Ribosomal protein bL21 is a component of the large subunit of the bacterial ribosome. The site considered here spans several strands and their neighboring loops, and combines nonpolar side chains with lysines and a glutamine.

Target sequence: MYAVVKTGGKQYKVAVGEKIKVEQIAADVGQEVVIDQVLAVGNGADLTVGAPLVSGASVKATVVAHGRHDKVRIFKMRRRKHYQKHGGHRQNFTELSITGITA

The starting design is a helical minibinder of 78 residues: DSVIEEFVEAHNTIVGYLIEDAAAEGSARKKRAYLRRARQLALEARDHGRAELRKDPNMPYLRMLFYEAARWYRNLPQ

Predicted structure:
């Protein structure tokens, strides 16, 4: 059994026992969080798709870590002129371990 | 985003996951089931997107989502 969830503006396919890295959540390591934006719940090819959310569905997870993504590597092209990209973001993430899917 | 945009977007996302599951599936019968379901969802997303664009043609994000759904439907096996 799996769910497709939306959190932090992104979608993730999850099953119990899997880990995902999501946009940072203000919760301590070891805390349980609940994701209630569930787009689908399924088993193999047999799934329920929400319109757009599956009513009454939720996913429980435990915070296992916080961290930062590496910066996106800038591709440099050697030419007669320098190529230079300004800016860049490190995005903070929270790693969640999926502990339950309620449908 | 509007409700219809979220609906079409969710369908497109789920189509992508079903295609990945099909690619990982060793059973030809089960692979076909994944792809058939993906094609069904692409059709629903395309048709709902098209219907809404006929009512309100000035929805550029919905139009992009509609084109994605139509591409999936066209490219997935029958």
């Amino acid at each position: 059994m799996y769910a497709v969830v939306k959190t932090g503006g992104k979608q993730y396919k999850v099953a119990v026992g899997e880990k995902i890295k999501v946009e940072q959540i203000a919760a301590d390591v070891g805390q349980e969080v609940v994701i209630d934006q569930v787009l689908a719940v399924g088993n193999g090819a047999d799934l329920t798709v929400g319109a757009p959310l599956v009513s009454g569905a939720s996913v429980k997870a435990t915070v296992v870590a916080h961290g930062r993504h590496d910066k996106v590597r800038i591709f440099k092209m050697r030419r007669r002129k320098h190529y230079q990209k300004h800016g860049g973001h490190r995005q903070n993430f929270t790693e969640l371990s999926i502990t339950g899917i309620t449908a | 985003d509007s409700v219809i945009e979220e609906f079409v977007e969710a369908h497109n996302t789920i189509v992508g996951y079903l295609i990945e599951d099909a690619a990982a599936e060793g059973s030809a019968r089960k692979k076909r089931a994944y792809l058939r379901r993906a094609r069904q969802l692409a059709l629903e997303a395309r048709d709902h997107g098209r219907a809404e664009l006929r009512k309100d043609p000035n929805m550029p994000y919905l139009r992009m989502l509609f084109y994605e759904a139509a591409r999936w439907y066209r490219n997935l096996p029958q």

The binder's first helix lies across the site, from target P52 to target K13, while its second helix meets the target stretch from G44 to V49. Each round compares a variant with the template, the leading design at that point. All structures and binding outcomes here come from computation, and none has been measured experimentally.

## Round 1: R37Y

Binder R37, in the second helix, rests against target L47 and hydrogen-bonds to its backbone. Swapping it for tyrosine is predicted to be severely damaging. The variant cannot be placed reliably on the target, possibly because a rigid ring cannot reproduce arginine's flexible reach to that backbone.

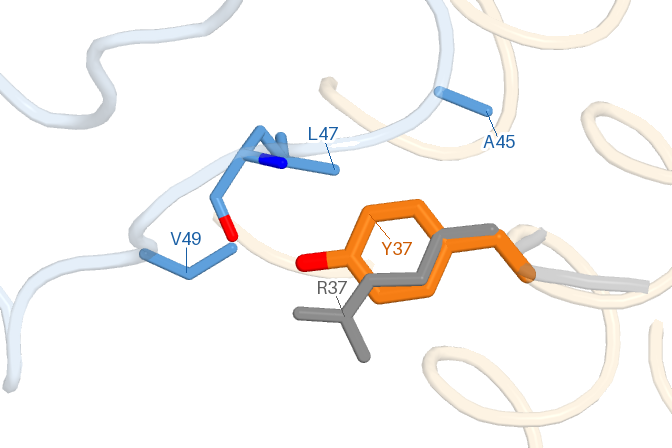
R37Y overlaid on the template's pose, with the old side chain in gray, the new one in orange, and target A45, L47 and V49 in blue. The close-ups each come from a single predicted structure, whose polar contacts are dashed; the text follows the consensus of the predictions, so the two can differ.

## Round 2: Y17F

In the first helix, binder Y17 lies against target V4 and K13, and phenylalanine removes only its hydroxyl. The variant is expected to be a much stronger binder and becomes the template. F17 keeps both contacts and adds target Y12. A purely nonpolar ring probably settles better against these strands, with no hydroxyl to strip of water.

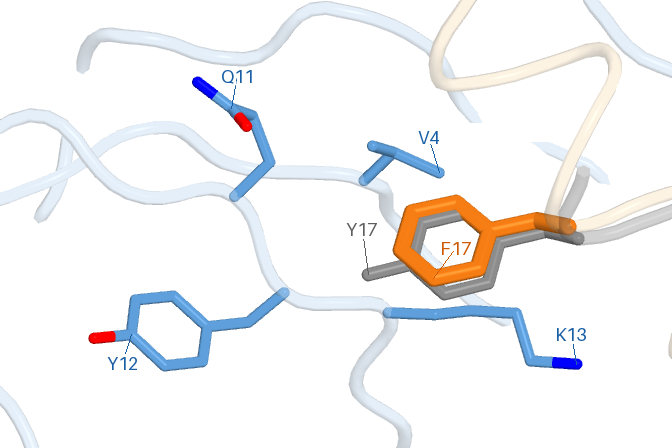
Y17F with target V4, Q11, Y12 and K13.

## Round 3: D1M+I4A

Neither binder D1, in the terminal loop, nor I4, in the first helix, has a lasting contact with the target. Together the swaps are predicted to be advantageous, and both are carried forward. M1 grazes target K6, A4 remains out of contact, and binder H11 now meets target V49. These small changes do not clearly explain the gain, and neither swap can be credited alone.

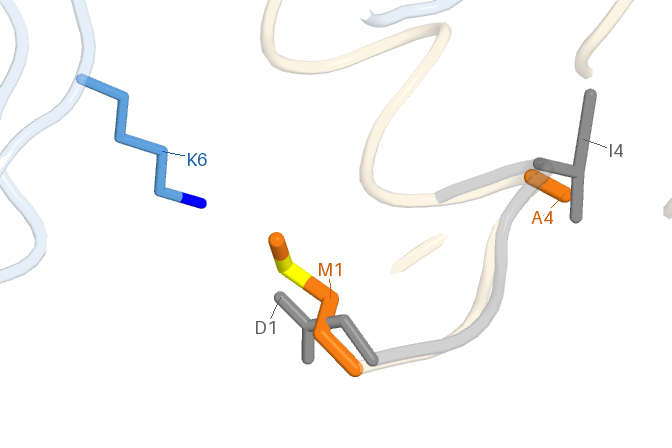
D1M+I4A with target K6.

## Round 4: E6L

Leucine replaces binder E6, a first-helix residue that leans on target P52. The swap is predicted to be tolerated, with no clear gain, so the template stays. L6 still meets P52, now joined by binder V3 and F7. Binder E9 gains a hydrogen bond to target Q11, while binder I14 loses target L39, so gains and losses may cancel.

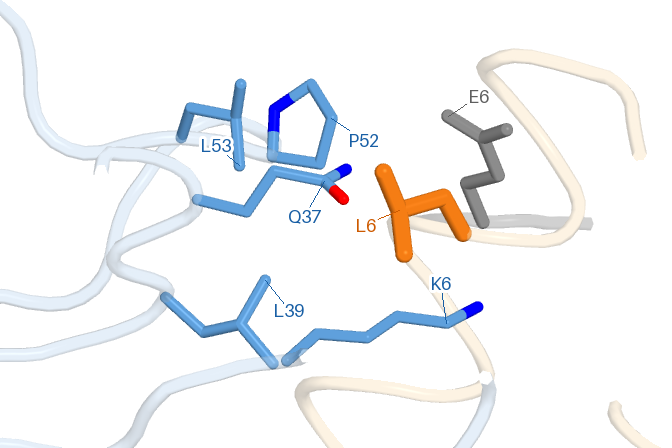
E6L with target K6, Q37, L39, P52 and L53.

## Round 5: L18F+A33F

Binder L18, in the first helix, sits against target L47, and binder A33, in the second, brushes target A45. With phenylalanine at both positions, the design is far less likely to bind, by the model. No dependable arrangement of the complex emerges. Crowding is plausible, but either ring could be responsible.

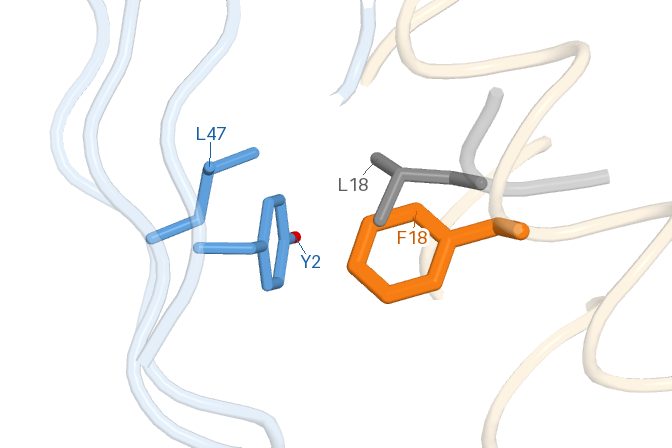
The L18F swap with target Y2 and L47.

## Round 6: T13A

Binder T13 contacts target Q11 from the first helix. Trimming it to alanine is predicted to stabilize the complex, and the swap joins the template. A13 still reaches Q11, although binder E6 loosens from target P52 and binder I14 from target V49. The contacts do not account for the gain, which may reflect alanine's greater preference for helices.

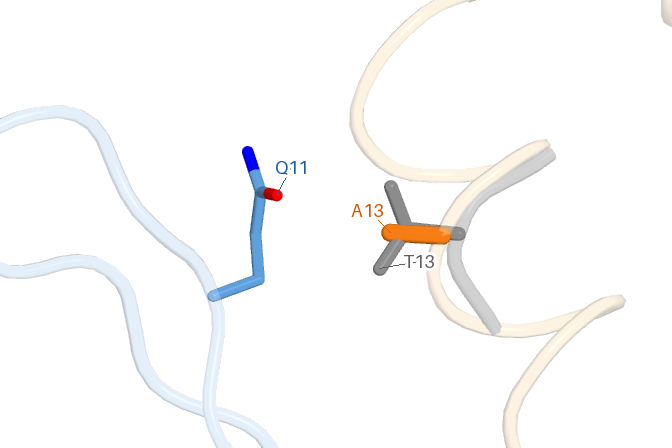
T13A beside target Q11.

## Round 7: F17D

Binder F17 now covers target V4, Q11, Y12 and K13. With aspartate in its place, the variant is expected to be a far weaker binder. The model finds no trustworthy placement for it. A short, charged side chain probably leaves uncovered the nonpolar surface that the ring shields from water.

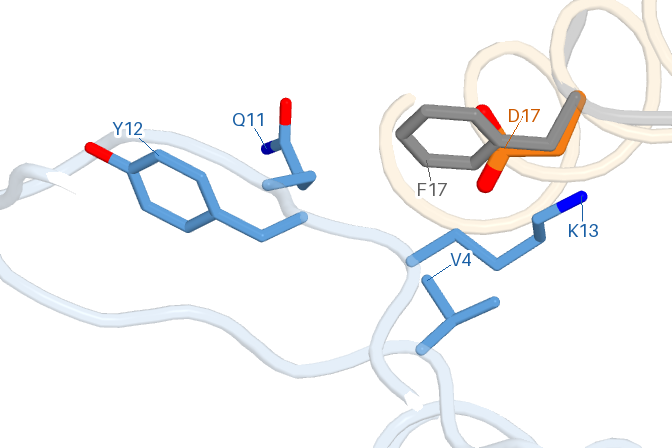
F17D overlaid on the template's pose, with target V4, Q11, Y12 and K13.

## Round 8: E6Y

In the current template, binder E6 only skims target P52. Tyrosine here is predicted to leave binding about the same and is not adopted. Y6 lies against target K6, L39, P52 and L53 and hydrogen-bonds to target Q37. A wider footprint need not help, perhaps because burying polar groups costs as much as the new contacts return.

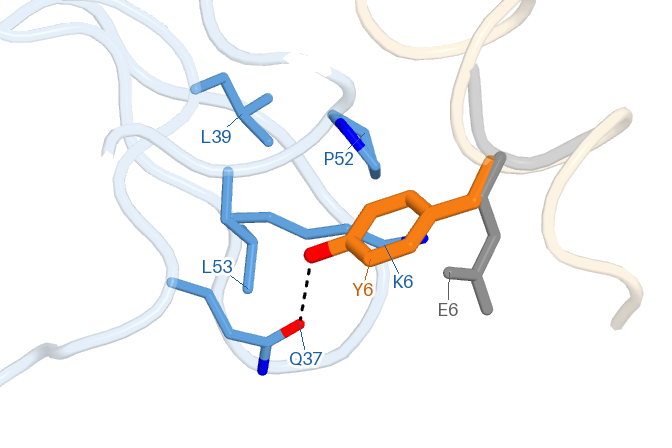
E6Y among target K6, Q37, L39, P52 and L53.

## Round 9: A10T+A33F

Binder A10, in the first helix, nestles against target L39, while binder A33 has only glancing contact with target A45. The pair of swaps is predicted to destabilize the complex greatly. Both new residues keep those contacts. Elsewhere, binder F7 loses target A51, binder I14 trades target L39 for V49, and binder E6 forms a salt bridge with target K6. Added bulk may shift the first helix, though the two swaps' effects cannot be separated.

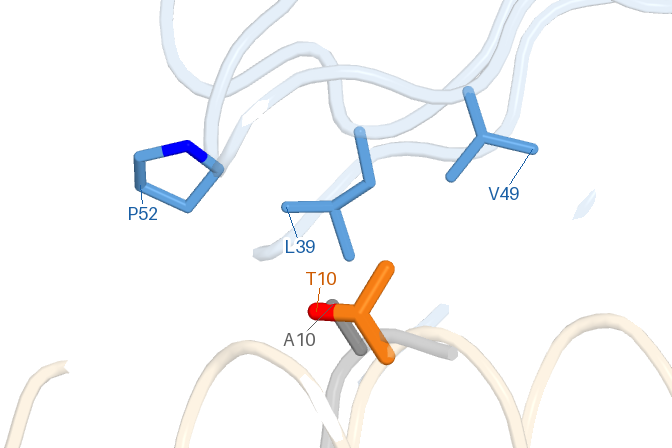
The A10T swap with target L39, V49 and P52.

## Round 10: E9Y+D21W

Binder E9 and D21, both in the first helix, form salt bridges with target K6 and K13, respectively. Making both aromatic is predicted to be highly damaging. Y9 touches and hydrogen-bonds to target Q11, W21 lies against target Y2 and K13, and binder I14 moves from target L39 to V49. These contacts apparently cannot replace the lost charge pairing, though each swap's share is unknown.

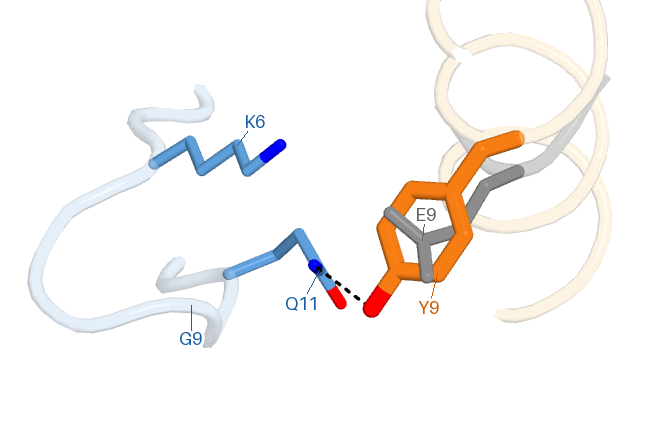
The E9Y swap with target K6, G9 and Q11.

## Round 11: A10L+F17D

Leucine replaces binder A10, next to target L39, and aspartate replaces binder F17, over target V4, Q11, Y12 and K13. By the model, this variant is much less likely to bind. It has no well-defined position on the target. F17D alone suffices for such a loss in round 7, so little can be concluded about A10L.

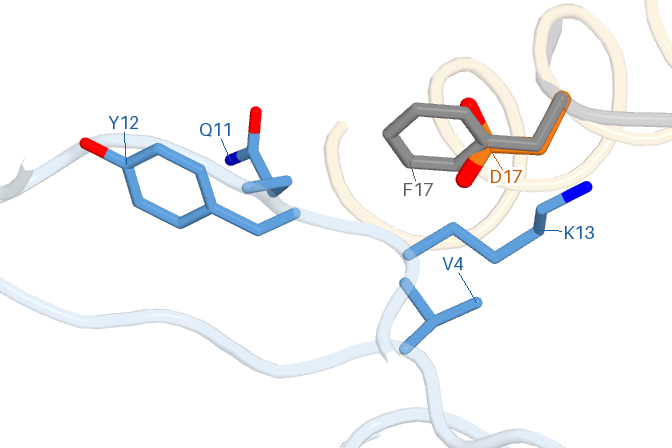
The F17D swap overlaid on the template's pose, with target V4, Q11, Y12 and K13.

## Round 12: E6I

Binder E6, lightly touching target P52, becomes a branched, nonpolar isoleucine. The change is predicted to be neutral, and the template keeps glutamate. I6 sits more fully against P52, and binder I14 regains target V49. Extra nonpolar contact at this end of the site seems to be worth little.

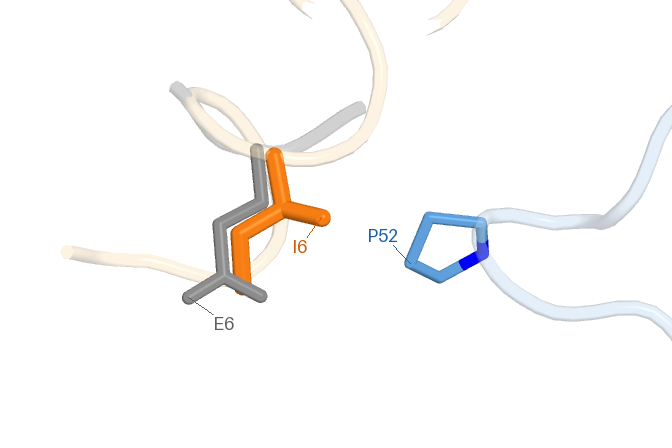
E6I beside target P52.

## Round 13: D21N

Binder D21 pairs with the positive charge of target K13, and asparagine offers a similar shape without a charge. The result is expected to be a much weaker binder. N21 still hydrogen-bonds to K13, but the salt bridge is gone, and binder R37 no longer nestles against target L47. So conservative a swap suggests that the negative charge itself matters, which also fits round 10.

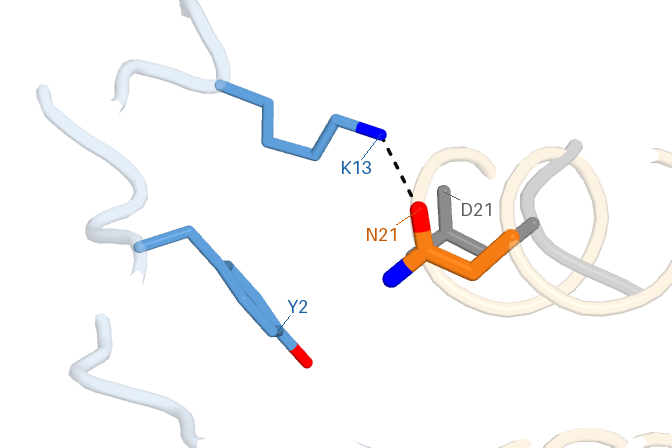
D21N with target Y2 and K13.

## Round 14: L18Y

Tyrosine takes the place of binder L18, which contacts target L47. This is predicted to destabilize the complex severely. No reliable bound structure is obtained, so the new contacts are unknown. The space beside L47 may suit leucine but not an aromatic ring, a reading consistent with round 5.

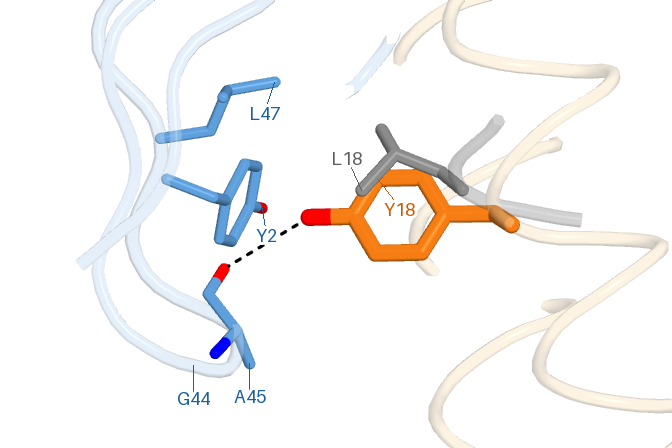
L18Y with target Y2, G44, A45 and L47.

## Round 15: E6W

Binder E6, with its marginal contact to target P52, is swapped for tryptophan. The variant is less likely to bind, by the model. W6 reaches target K6, Q37, P52 and L53, so lack of contact is not the explanation. The largest side chain may fit awkwardly here, and it lacks the hydrogen bond that tyrosine makes to Q37.

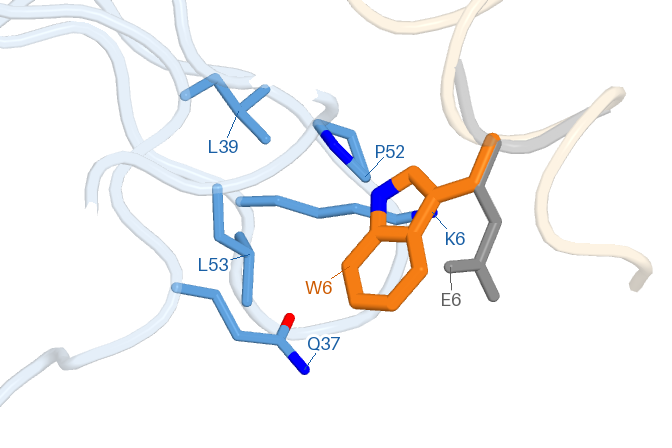
E6W among target K6, Q37, L39, P52 and L53.

## Round 16: R37F

Binder R37 lies along target L47 and hydrogen-bonds to its backbone. Phenylalanine in its place is predicted to be very damaging. F37 touches target L47 and V49, but its ring cannot supply that hydrogen bond. Together with round 1, this suggests that arginine's bond to the backbone is worth more than aromatic contact.

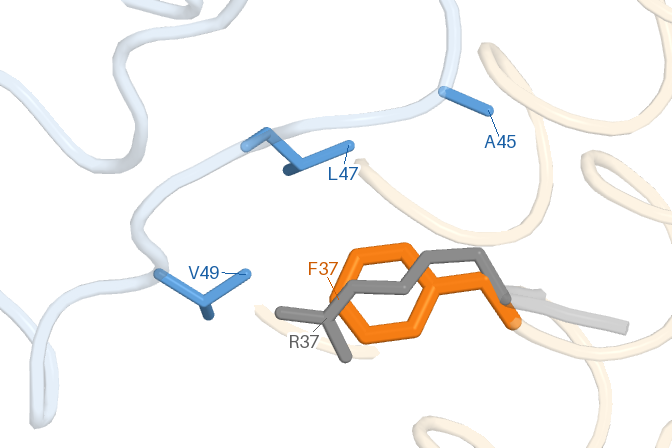
R37F with target A45, L47 and V49.

## Round 17: L41V

Binder L41, in the second helix, rests on target V49. Shortening it to valine is predicted to be tolerated, without benefit, and leucine stays. V41 only just reaches V49, which suggests that close contact from this position contributes little.

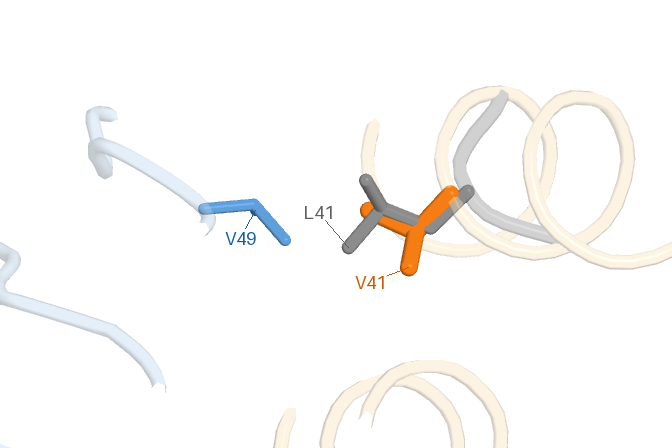
L41V beside target V49.

## Round 18: E6Q

Glutamine keeps the size but removes the charge of binder E6, which grazes target P52. By the model, the variant is about as likely to bind as the template, which remains unchanged. Q6 makes fuller contact with P52. Unlike the charge at binder position 21, this one appears dispensable.

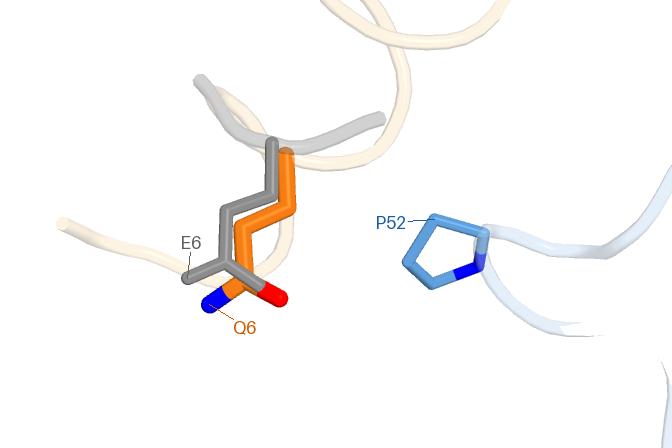
E6Q beside target P52.

## Round 19: F17H

Histidine puts a smaller, polar ring where binder F17 spans target V4, Q11, Y12 and K13. The swap is predicted to destabilize the complex sharply. H17 retains V4 and K13 but loses Q11 and Y12. Since tyrosine and aspartate also fare much worse than phenylalanine, the position seems to need a ring that is both large and nonpolar.

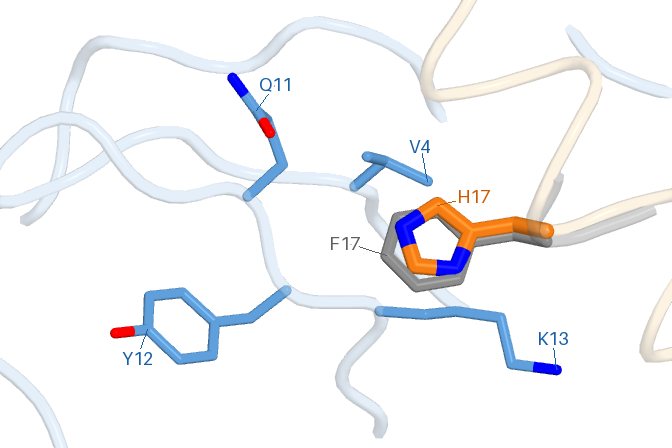
F17H with target V4, Q11, Y12 and K13.

## The final design

The best design overall is the template from round 6, carrying D1M+I4A+T13A+Y17F. It is expected to be a much stronger binder than the starting design, and its interface is modelled with confidence.

Final sequence: MSVAEEFVEAHNAIVGFLIEDAAAEGSARKKRAYLRRARQLALEARDHGRAELRKDPNMPYLRMLFYEAARWYRNLPQ

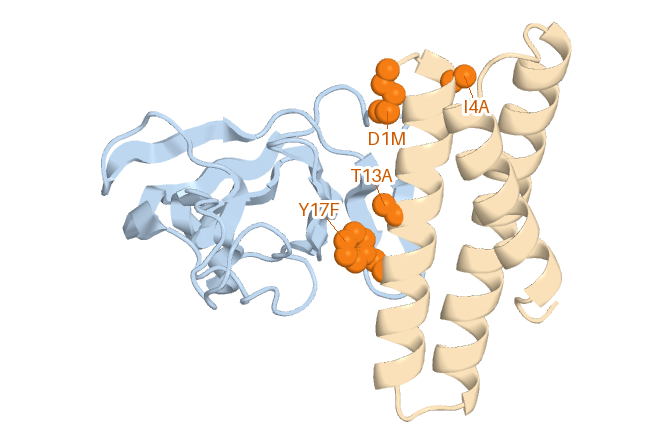
The whole final complex, with the target in pale blue, the binder in pale orange, and side chains that differ from the start as orange spheres.

## What this target wants from a binder

The predictions favor an interface carried by binder positions 17, 18, 21 and 37. Position 17 needs phenylalanine's nonpolar ring over target V4, Q11, Y12 and K13, and position 21 needs a negative charge to pair with target K13. Target L47 is best served by leucine at binder position 18 and by arginine at 37, which hydrogen-bonds to its backbone.

Around this core, the model prefers alanine to threonine at binder position 13. Binder A10 against target L39, and binder E9 paired with target K6, are prudent to keep, although they are changed only alongside other swaps. Likewise, M1 and A4 are supported only as a pair. Binder F7, H11, I14 and Y34 also contact the target, but their preferences are untested. Binder position 41 accepts valine, and position 6 accepts leucine, isoleucine, tyrosine or glutamine, all without predicted gain.

The predictions argue against polar or charged side chains at binder position 17, aromatic rings at 18 or 37, loss of the charge at 21, and tryptophan at 6. They reward matching each side chain to the chemistry opposite it more than simply enlarging the area of contact.